# Nanobody mutations against ribosomal protein eS17

The target is small ribosomal subunit protein eS17 from a Candidatus Bathyarchaeota archaeon.

Target sequence: MGKIRTAMIKGLAKEFVNKYPDRFTASFEENKQLLKELGVFPSKRIRNQVAGYIVRIIKRIKKANV

Starting nanobody, numbered sequentially: EVQLVESGGGLVQAGGSLGLSCSASGLTFSDYSMGWYRQAPGKQREFVARIHPDGSAFYADTVKGRFTISRDNAKNTVYLQMNSLKPEDTAVYYCSSKRGILLEYWGQGTLVTVSS

All structures and binding changes here are computed predictions, not measurements.

## p.Arg50Tyr + p.Ile101Phe

In the starting nanobody, our first template, CDR2's Arg50 forms a salt bridge with target Glu30, and CDR3's Ile101 rests on target Ile58, Ile61 and Lys62. What happens when both become aromatic?

The modelled interface deteriorates, and no reliable pose emerges. Losing the charge pair or crowding the helix could each be responsible.

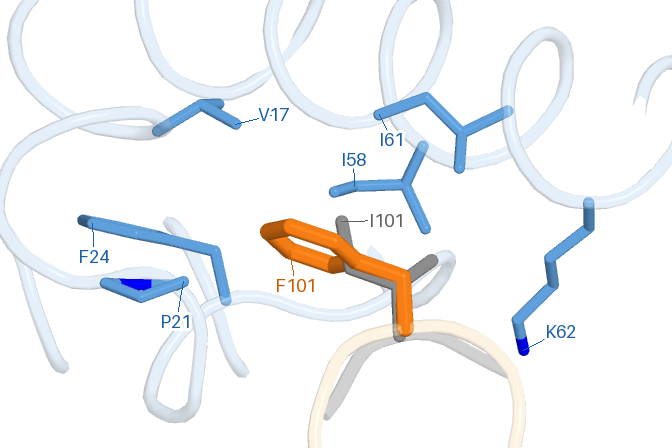
p.Ile101Phe near target Ile58, Ile61 and Lys62, with the old side chain gray, the new one orange and target residues blue. These views use one predicted model apiece and draw its polar contacts as dashes; only those that persist from model to model count as bonds in the text.

## p.Phe58Tyr + p.Ile101Val

CDR2's Phe58 covers target Glu30, Gln33, Leu34 and Glu37, while Ile101 lies against the Ile58 helix. What does adding a hydroxyl to one and shortening the other do?

The modelled interface is essentially unchanged, so the template stays. Tyr58 hydrogen-bonds to target Glu30 but leaves Glu37, perhaps an even trade, and Val101 keeps isoleucine's partners.

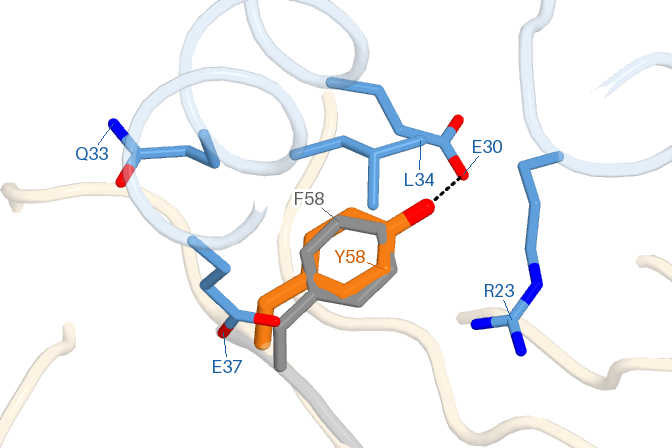
p.Phe58Tyr beside target Glu30, Gln33, Leu34 and Glu37.

## p.Ile101Leu + p.Leu102Ile

These CDR3 neighbours share target Ile61 and Lys62, with Ile101 also reaching Ile58 and Leu102 reaching Asn65. Does exchanging them matter?

The swap is expected to hurt, and its pose is uncertain. Hydrophobicity is conserved, which suggests that branching matters at one or both positions.

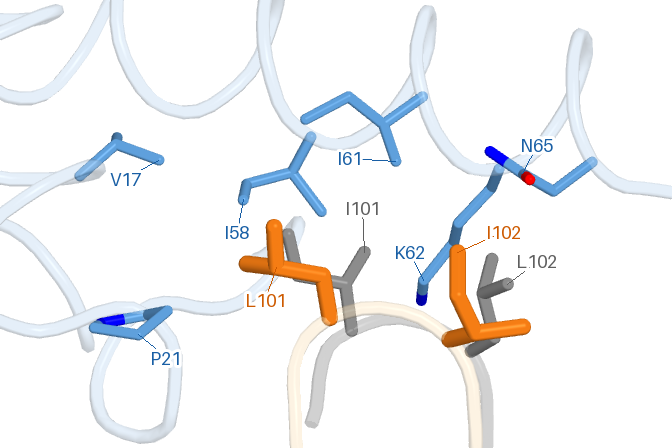
p.Ile101Leu + p.Leu102Ile near target Ile58, Ile61, Lys62 and Asn65.

## p.Tyr59Asn + p.Leu102Arg

CDR2's Tyr59 grazes target Gln33, and Leu102 lies on target Ile61, Lys62 and Asn65. How do more polar replacements fare?

They are predicted to leave stability about level, and neither is kept. Asn59 still grazes Gln33, while Arg102 only brushes target Ile61, Ala64 and Asn65. Close packing at 102 seems dispensable here.

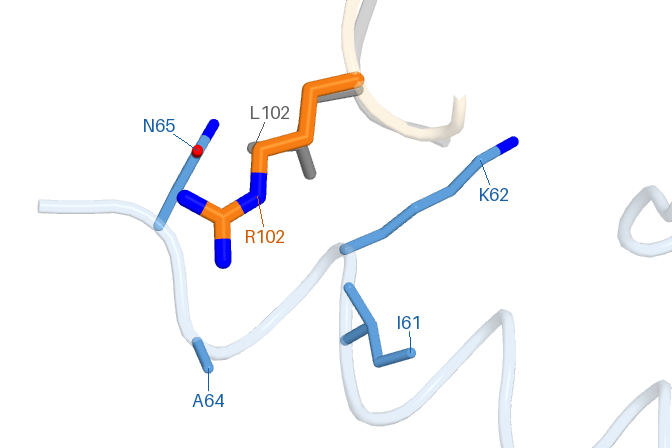
p.Leu102Arg beside target Ile61, Lys62, Ala64 and Asn65.

## p.His52Tyr + p.Tyr59Phe

CDR2's His52 leans on target Arg23, in a loop, and Tyr59 hardly reaches target Gln33. What follows from enlarging one ring and removing the other's hydroxyl?

The modelled interface improves, and this mutant becomes the template. Both positions keep their partners, although binder Lys98 loses a hydrogen bond to the backbone of target Asp22. Tyrosine may give arginine a broader face to lie on, but the mutations' contributions cannot be separated.

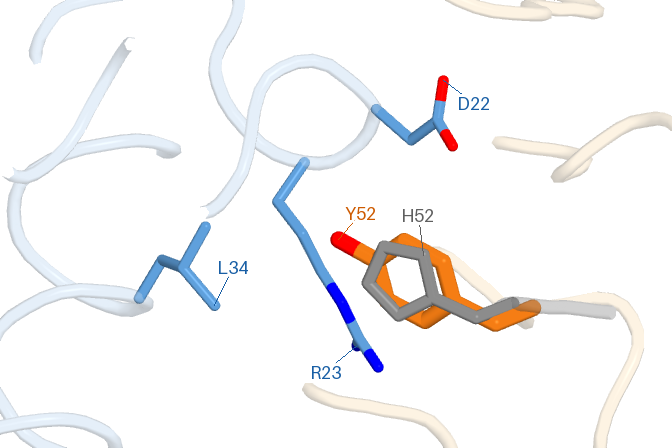
p.His52Tyr beside target Asp22, Arg23 and Leu34.

## p.Ser56Glu + p.Leu102Thr

CDR2's Ser56 skims target Arg23, while Leu102 meets target Ile61, Lys62 and Asn65. What do an acid and a small polar residue bring?

They are predicted to destabilize the complex. The nanobody adopts a different pose, with Glu56 forming salt bridges to target Lys36 and Arg47 and lying against Lys44, and Thr102 just reaching target Arg23. The new charge pairs apparently cannot repay the loss of the original arrangement.

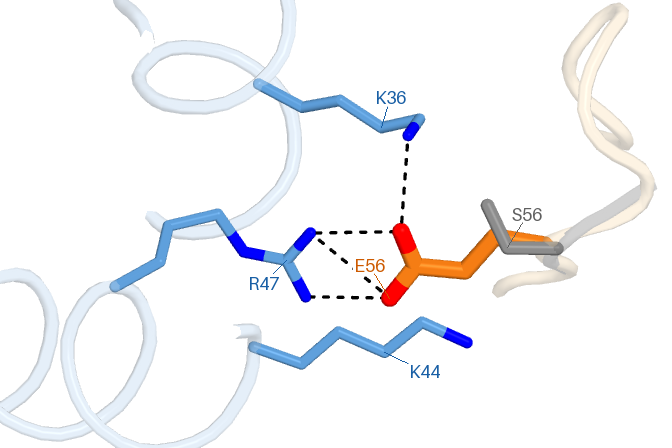
p.Ser56Glu near target Lys36, Lys44 and Arg47, with the old binder laid onto the new pose.

## p.Arg50Met + p.Gly100Asp

Arg50 pairs with target Glu30, and the backbone of CDR3's Gly100 hydrogen-bonds to target Asp22. What if the first loses its charge and the second gains one?

The modelled interface deteriorates sharply, with no dependable pose. Methionine cannot make the salt bridge, and aspartate would bring negative charge near Asp22, so either may contribute.

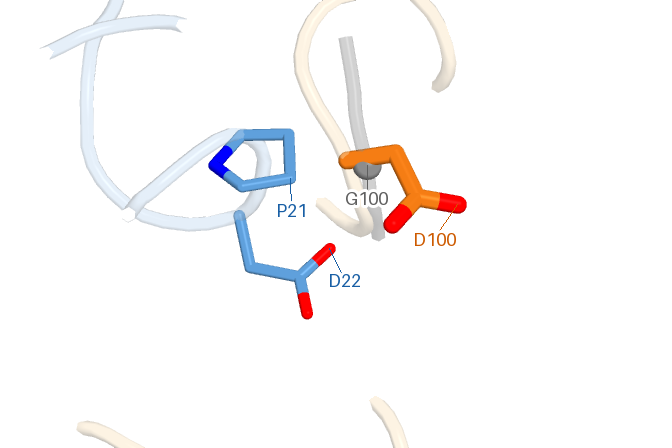
p.Gly100Asp near target Pro21 and Asp22, with the mutant laid onto the template's pose.

## p.Tyr52Leu + p.Phe58Met

Tyr52 rests on target Arg23, and Phe58 on target Glu30, Gln33, Leu34 and Glu37. How do nonaromatic hydrophobes compare?

This pair is expected to hurt. Leu52 and Met58 keep the same partners, so the contacts offer little explanation, though leucine lacks a ring to stack against arginine.

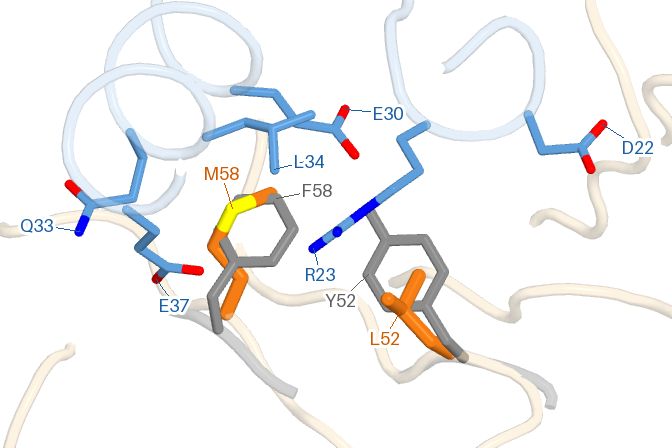
p.Tyr52Leu + p.Phe58Met beside target Arg23, Glu30, Gln33, Leu34 and Glu37.

## p.Tyr52Leu + p.Lys98Gly

Tyr52 contacts target Arg23, while CDR3's Lys98 hydrogen-bonds to the backbone of target Phe24 and lies against Thr25. What comes of shrinking both?

A large destabilization of the complex is predicted, and the pose is unresolved. Two contacts with one target loop change together, and glycine may also loosen CDR3.

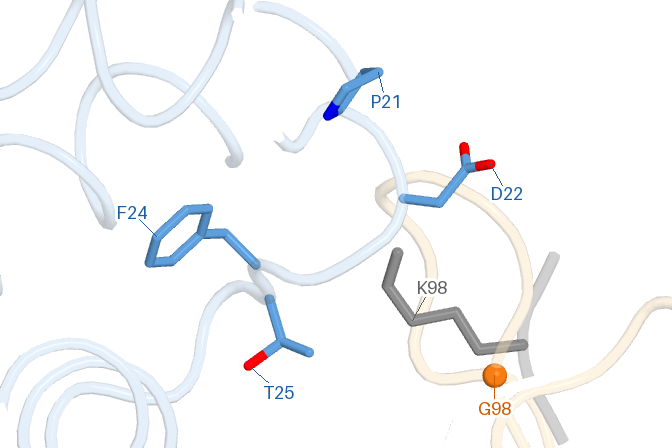
p.Lys98Gly near target Asp22, Phe24 and Thr25.

## p.Tyr52Arg + p.Phe59Ser

Tyr52 sits against target Arg23, and Phe59 only brushes target Gln33. What is the effect of arginine and serine here?

The modelled interface deteriorates greatly, leaving no trustworthy pose. Arg52 could repel target Arg23, while Ser59 might deprive the nanobody of internal packing.

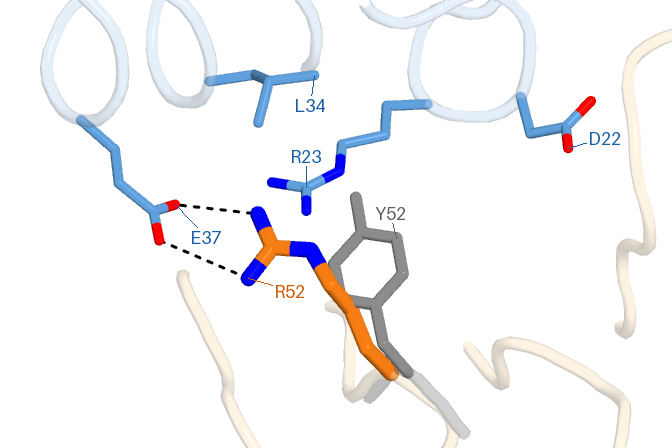
p.Tyr52Arg near target Asp22, Arg23, Leu34 and Glu37.

## p.Ser56Asp + p.Lys98Ile

Ser56 lightly touches target Arg23, and Lys98 engages target Phe24 and Thr25. How does an acid paired with a branched hydrophobe perform?

The combination is expected to hurt badly, and no convincing pose is found. Isoleucine may suit the polar loop backbone poorly, and this is another setback involving an acid at 56.

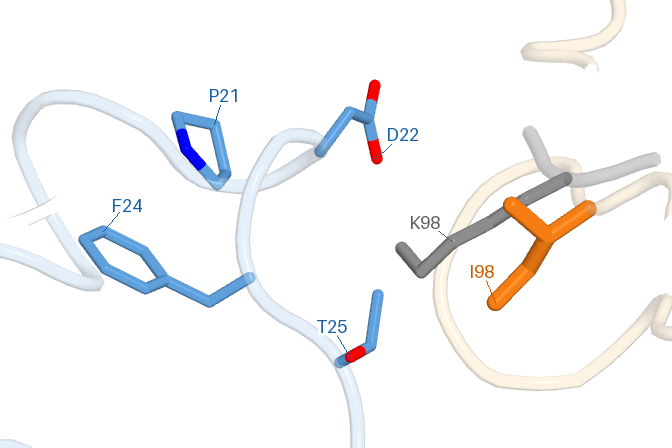
p.Lys98Ile near target Asp22, Phe24 and Thr25.

## p.Lys98Asn + p.Ile101Leu

Lys98 bonds to the backbone of target Phe24 and touches Thr25, while Ile101 meets target Ile58 and Ile61. What do asparagine and leucine change?

They are predicted to stabilize the complex, and both enter the template. Asn98 barely reaches Thr25, so lysine's hydrogen bond is not essential. Leu101 contacts target Val17 and Ile58, perhaps fitting that hydrophobic patch better.

Elsewhere, binder Tyr52 gains a hydrogen bond to the backbone of target Arg23, binder Asp54 forms a salt bridge with that arginine, and framework Tyr37 settles against target Ser27. Since Leu101 fared poorly alongside Ile102, its surroundings probably matter.

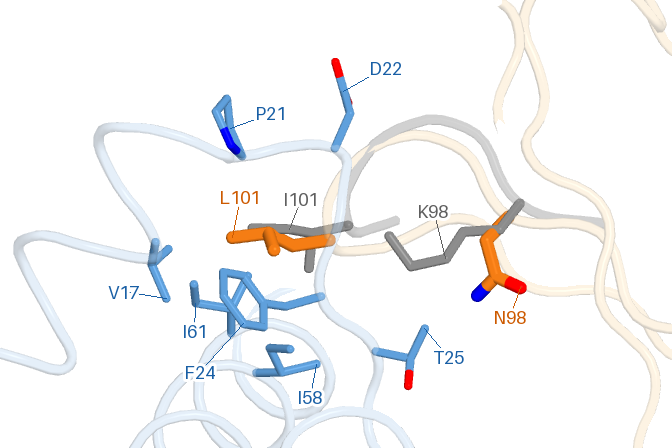
p.Lys98Asn + p.Ile101Leu beside target Val17, Phe24, Thr25, Ile58 and Ile61.

## p.Pro53Thr + p.Phe58Leu

CDR2's Pro53 has no lasting target contact, whereas Phe58 spans target Glu30, Gln33, Leu34 and Glu37. What results from threonine and leucine?

The modelled interface improves, giving a new template. Thr53 also lacks a steady partner, and Leu58 keeps all but Glu30. Target Ile61 now meets binder Leu101 instead of Leu102, and Tyr52 loses its backbone hydrogen bond. Leucine may fit the helix more neatly, or removing proline may relax CDR2; the contacts do not settle it.

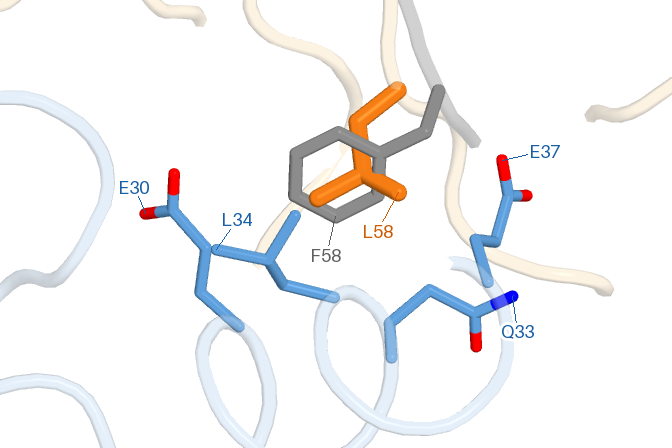
p.Phe58Leu beside target Glu30, Gln33, Leu34 and Glu37.

## p.Ser56Glu + p.Leu58Tyr

Ser56 now hydrogen-bonds to target Arg23, and Leu58 lies on target Gln33, Leu34 and Glu37. What happens when both grow?

The mutant is predicted to destabilize the complex severely and has no reliable pose. Tyr58 was tolerated in an earlier template, whereas every mutant with an acid at 56 has lost ground, making glutamate the likelier cause.

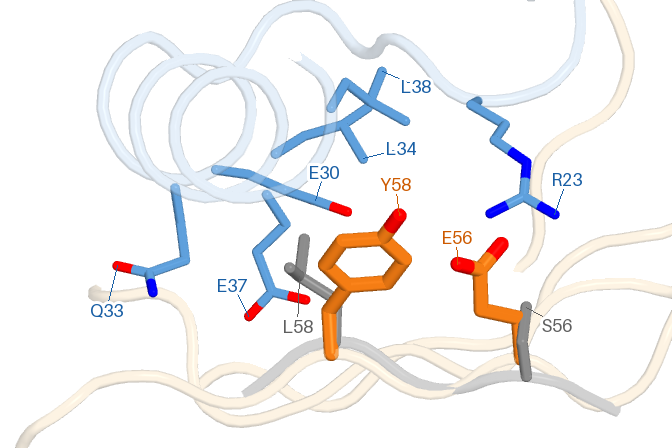
p.Ser56Glu + p.Leu58Tyr near target Arg23, Gln33, Leu34 and Glu37, with the mutant laid onto the template's pose.

## p.Tyr52Lys + p.Phe59Ser

Tyr52 rests on target Arg23, and Phe59's backbone now hydrogen-bonds to target Gln33. How do lysine and serine fare?

They are expected to hurt greatly, and the pose is uncertain. Repulsion from Arg23 would fit both Lys52 and the earlier Arg52, but both mutants also carry Ser59, so the cause remains open.

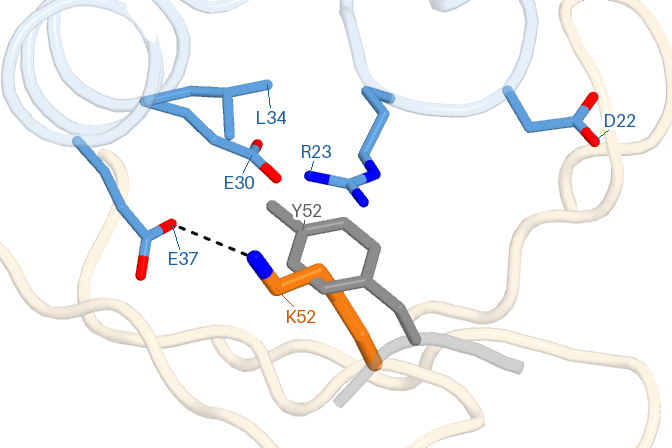
p.Tyr52Lys near target Asp22, Arg23, Glu30 and Leu34.

## p.Tyr52Phe + p.Leu58Ile

Tyr52 touches target Arg23, and Leu58 touches target Gln33, Leu34 and Glu37. What do two conservative substitutions do?

The modelled interface deteriorates. Phe52 keeps Arg23 and adds Leu34, while Ile58 trades Glu37 for Glu30. Binder Phe59 loses its hydrogen bond, framework Lys64 exchanges a salt bridge with target Glu37 for a hydrogen bond to Gln33, and framework Asp61 approaches the like-charged target Glu29. A small shift along the helix may thus spoil several polar contacts.

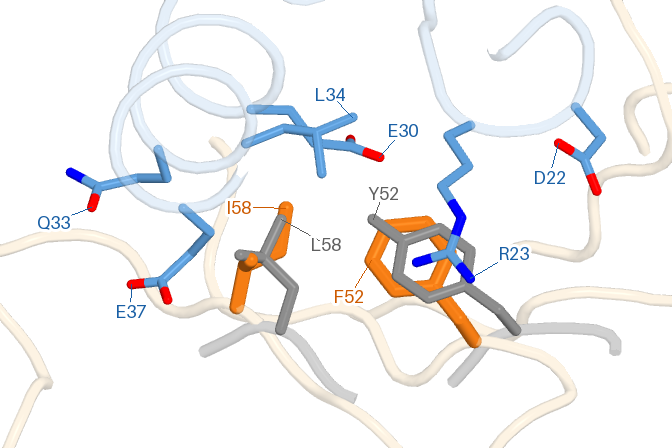
p.Tyr52Phe + p.Leu58Ile beside target Arg23, Glu30, Gln33, Leu34 and Glu37.

## p.Tyr52Leu + p.Asp54His

Both CDR2 residues engage target Arg23, Tyr52 by packing and Asp54 through a salt bridge. What follows from replacing them together?

The modelled interface deteriorates markedly, with no credible pose. Arg23 would lose both its aromatic partner and its countercharge, a plausible reason for the drop.

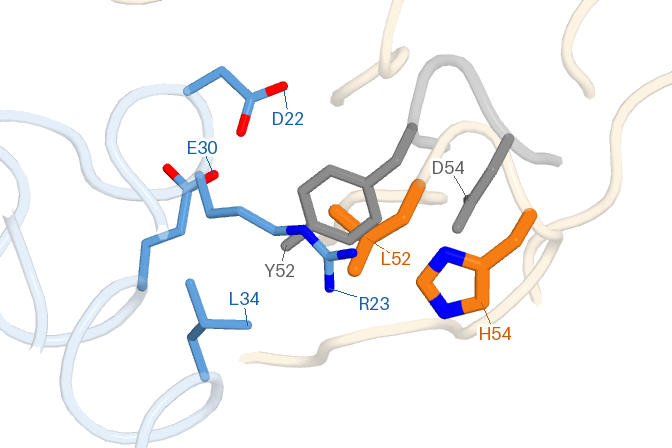
p.Tyr52Leu + p.Asp54His near target Asp22, Arg23, Glu30 and Leu34.

## p.Tyr52His + p.Leu101Ile

Tyr52 lies on target Arg23, and Leu101 on target Val17, Ile58 and Ile61. What does restoring the starting residues do?

The reversion is predicted to destabilize the complex. His52 still touches Arg23 and adds a hydrogen bond, but Ile101 misses Val17. Binder Ser56 and Phe59 lose their hydrogen bonds, Leu58 leaves target Glu37, and binder Asp61 nears target Glu29. These changes probably outweigh the new bond.

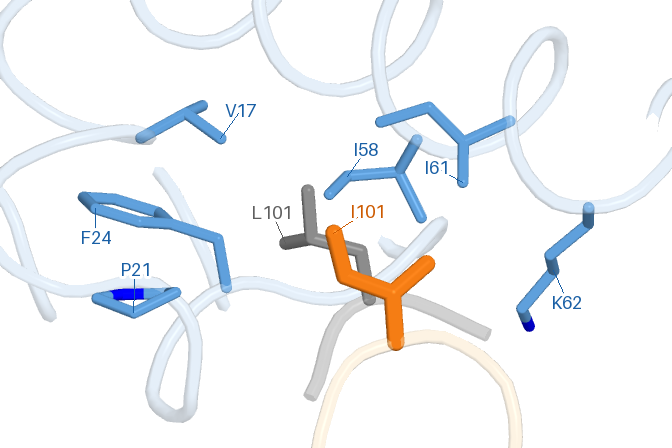
p.Leu101Ile beside target Val17, Ile58, Ile61 and Lys62.

## What the target wants

The best design carries p.His52Tyr + p.Pro53Thr + p.Phe58Leu + p.Tyr59Phe + p.Lys98Asn + p.Ile101Leu. Its modelled interface is confidently placed and greatly improved over the start.

Final sequence: EVQLVESGGGLVQAGGSLGLSCSASGLTFSDYSMGWYRQAPGKQREFVARIYTDGSALFADTVKGRFTISRDNAKNTVYLQMNSLKPEDTAVYYCSSNRGLLLEYWGQGTLVTVSS

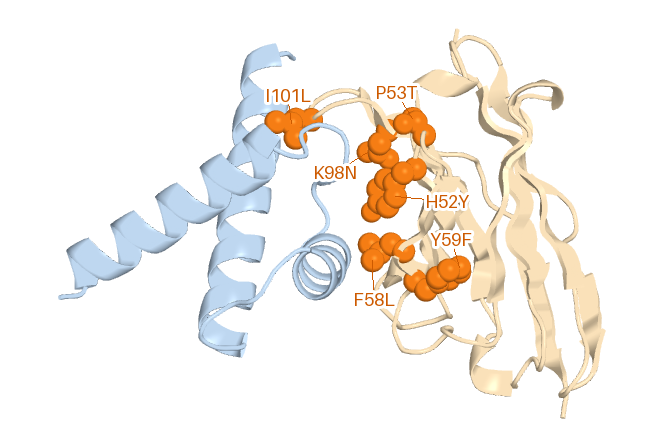
The final complex, with the target pale blue, the binder pale orange and side chains that differ from the start as orange spheres.

The predictions favor surrounding target Arg23 with tyrosine at binder position 52, aspartate at 54 and serine at 56. Along the target's loop, they also favor glycine at 100, whose backbone bonds to Asp22, and accept a small polar asparagine at 98.

On the neighbouring helix, target Glu30 is held by binder Arg50, Tyr37 and Phe47. Leucine is the preferred hydrophobe at 58, with binder Asp61 and Lys64 pairing with target Lys36 and Glu37. The patch of target Val17, Ile58 and Ile61 favors leucine at 101, while binder Glu104 pairs with target Lys62 and position 102 appears somewhat more forgiving.

Because every mutant changes two residues, the cautions are inferences. The predictions argue against removing Arg50 or Asp54, placing acids at 56 or 100, putting glycine or isoleucine at 98, and replacing Tyr52, especially with a positive charge alongside serine at 59.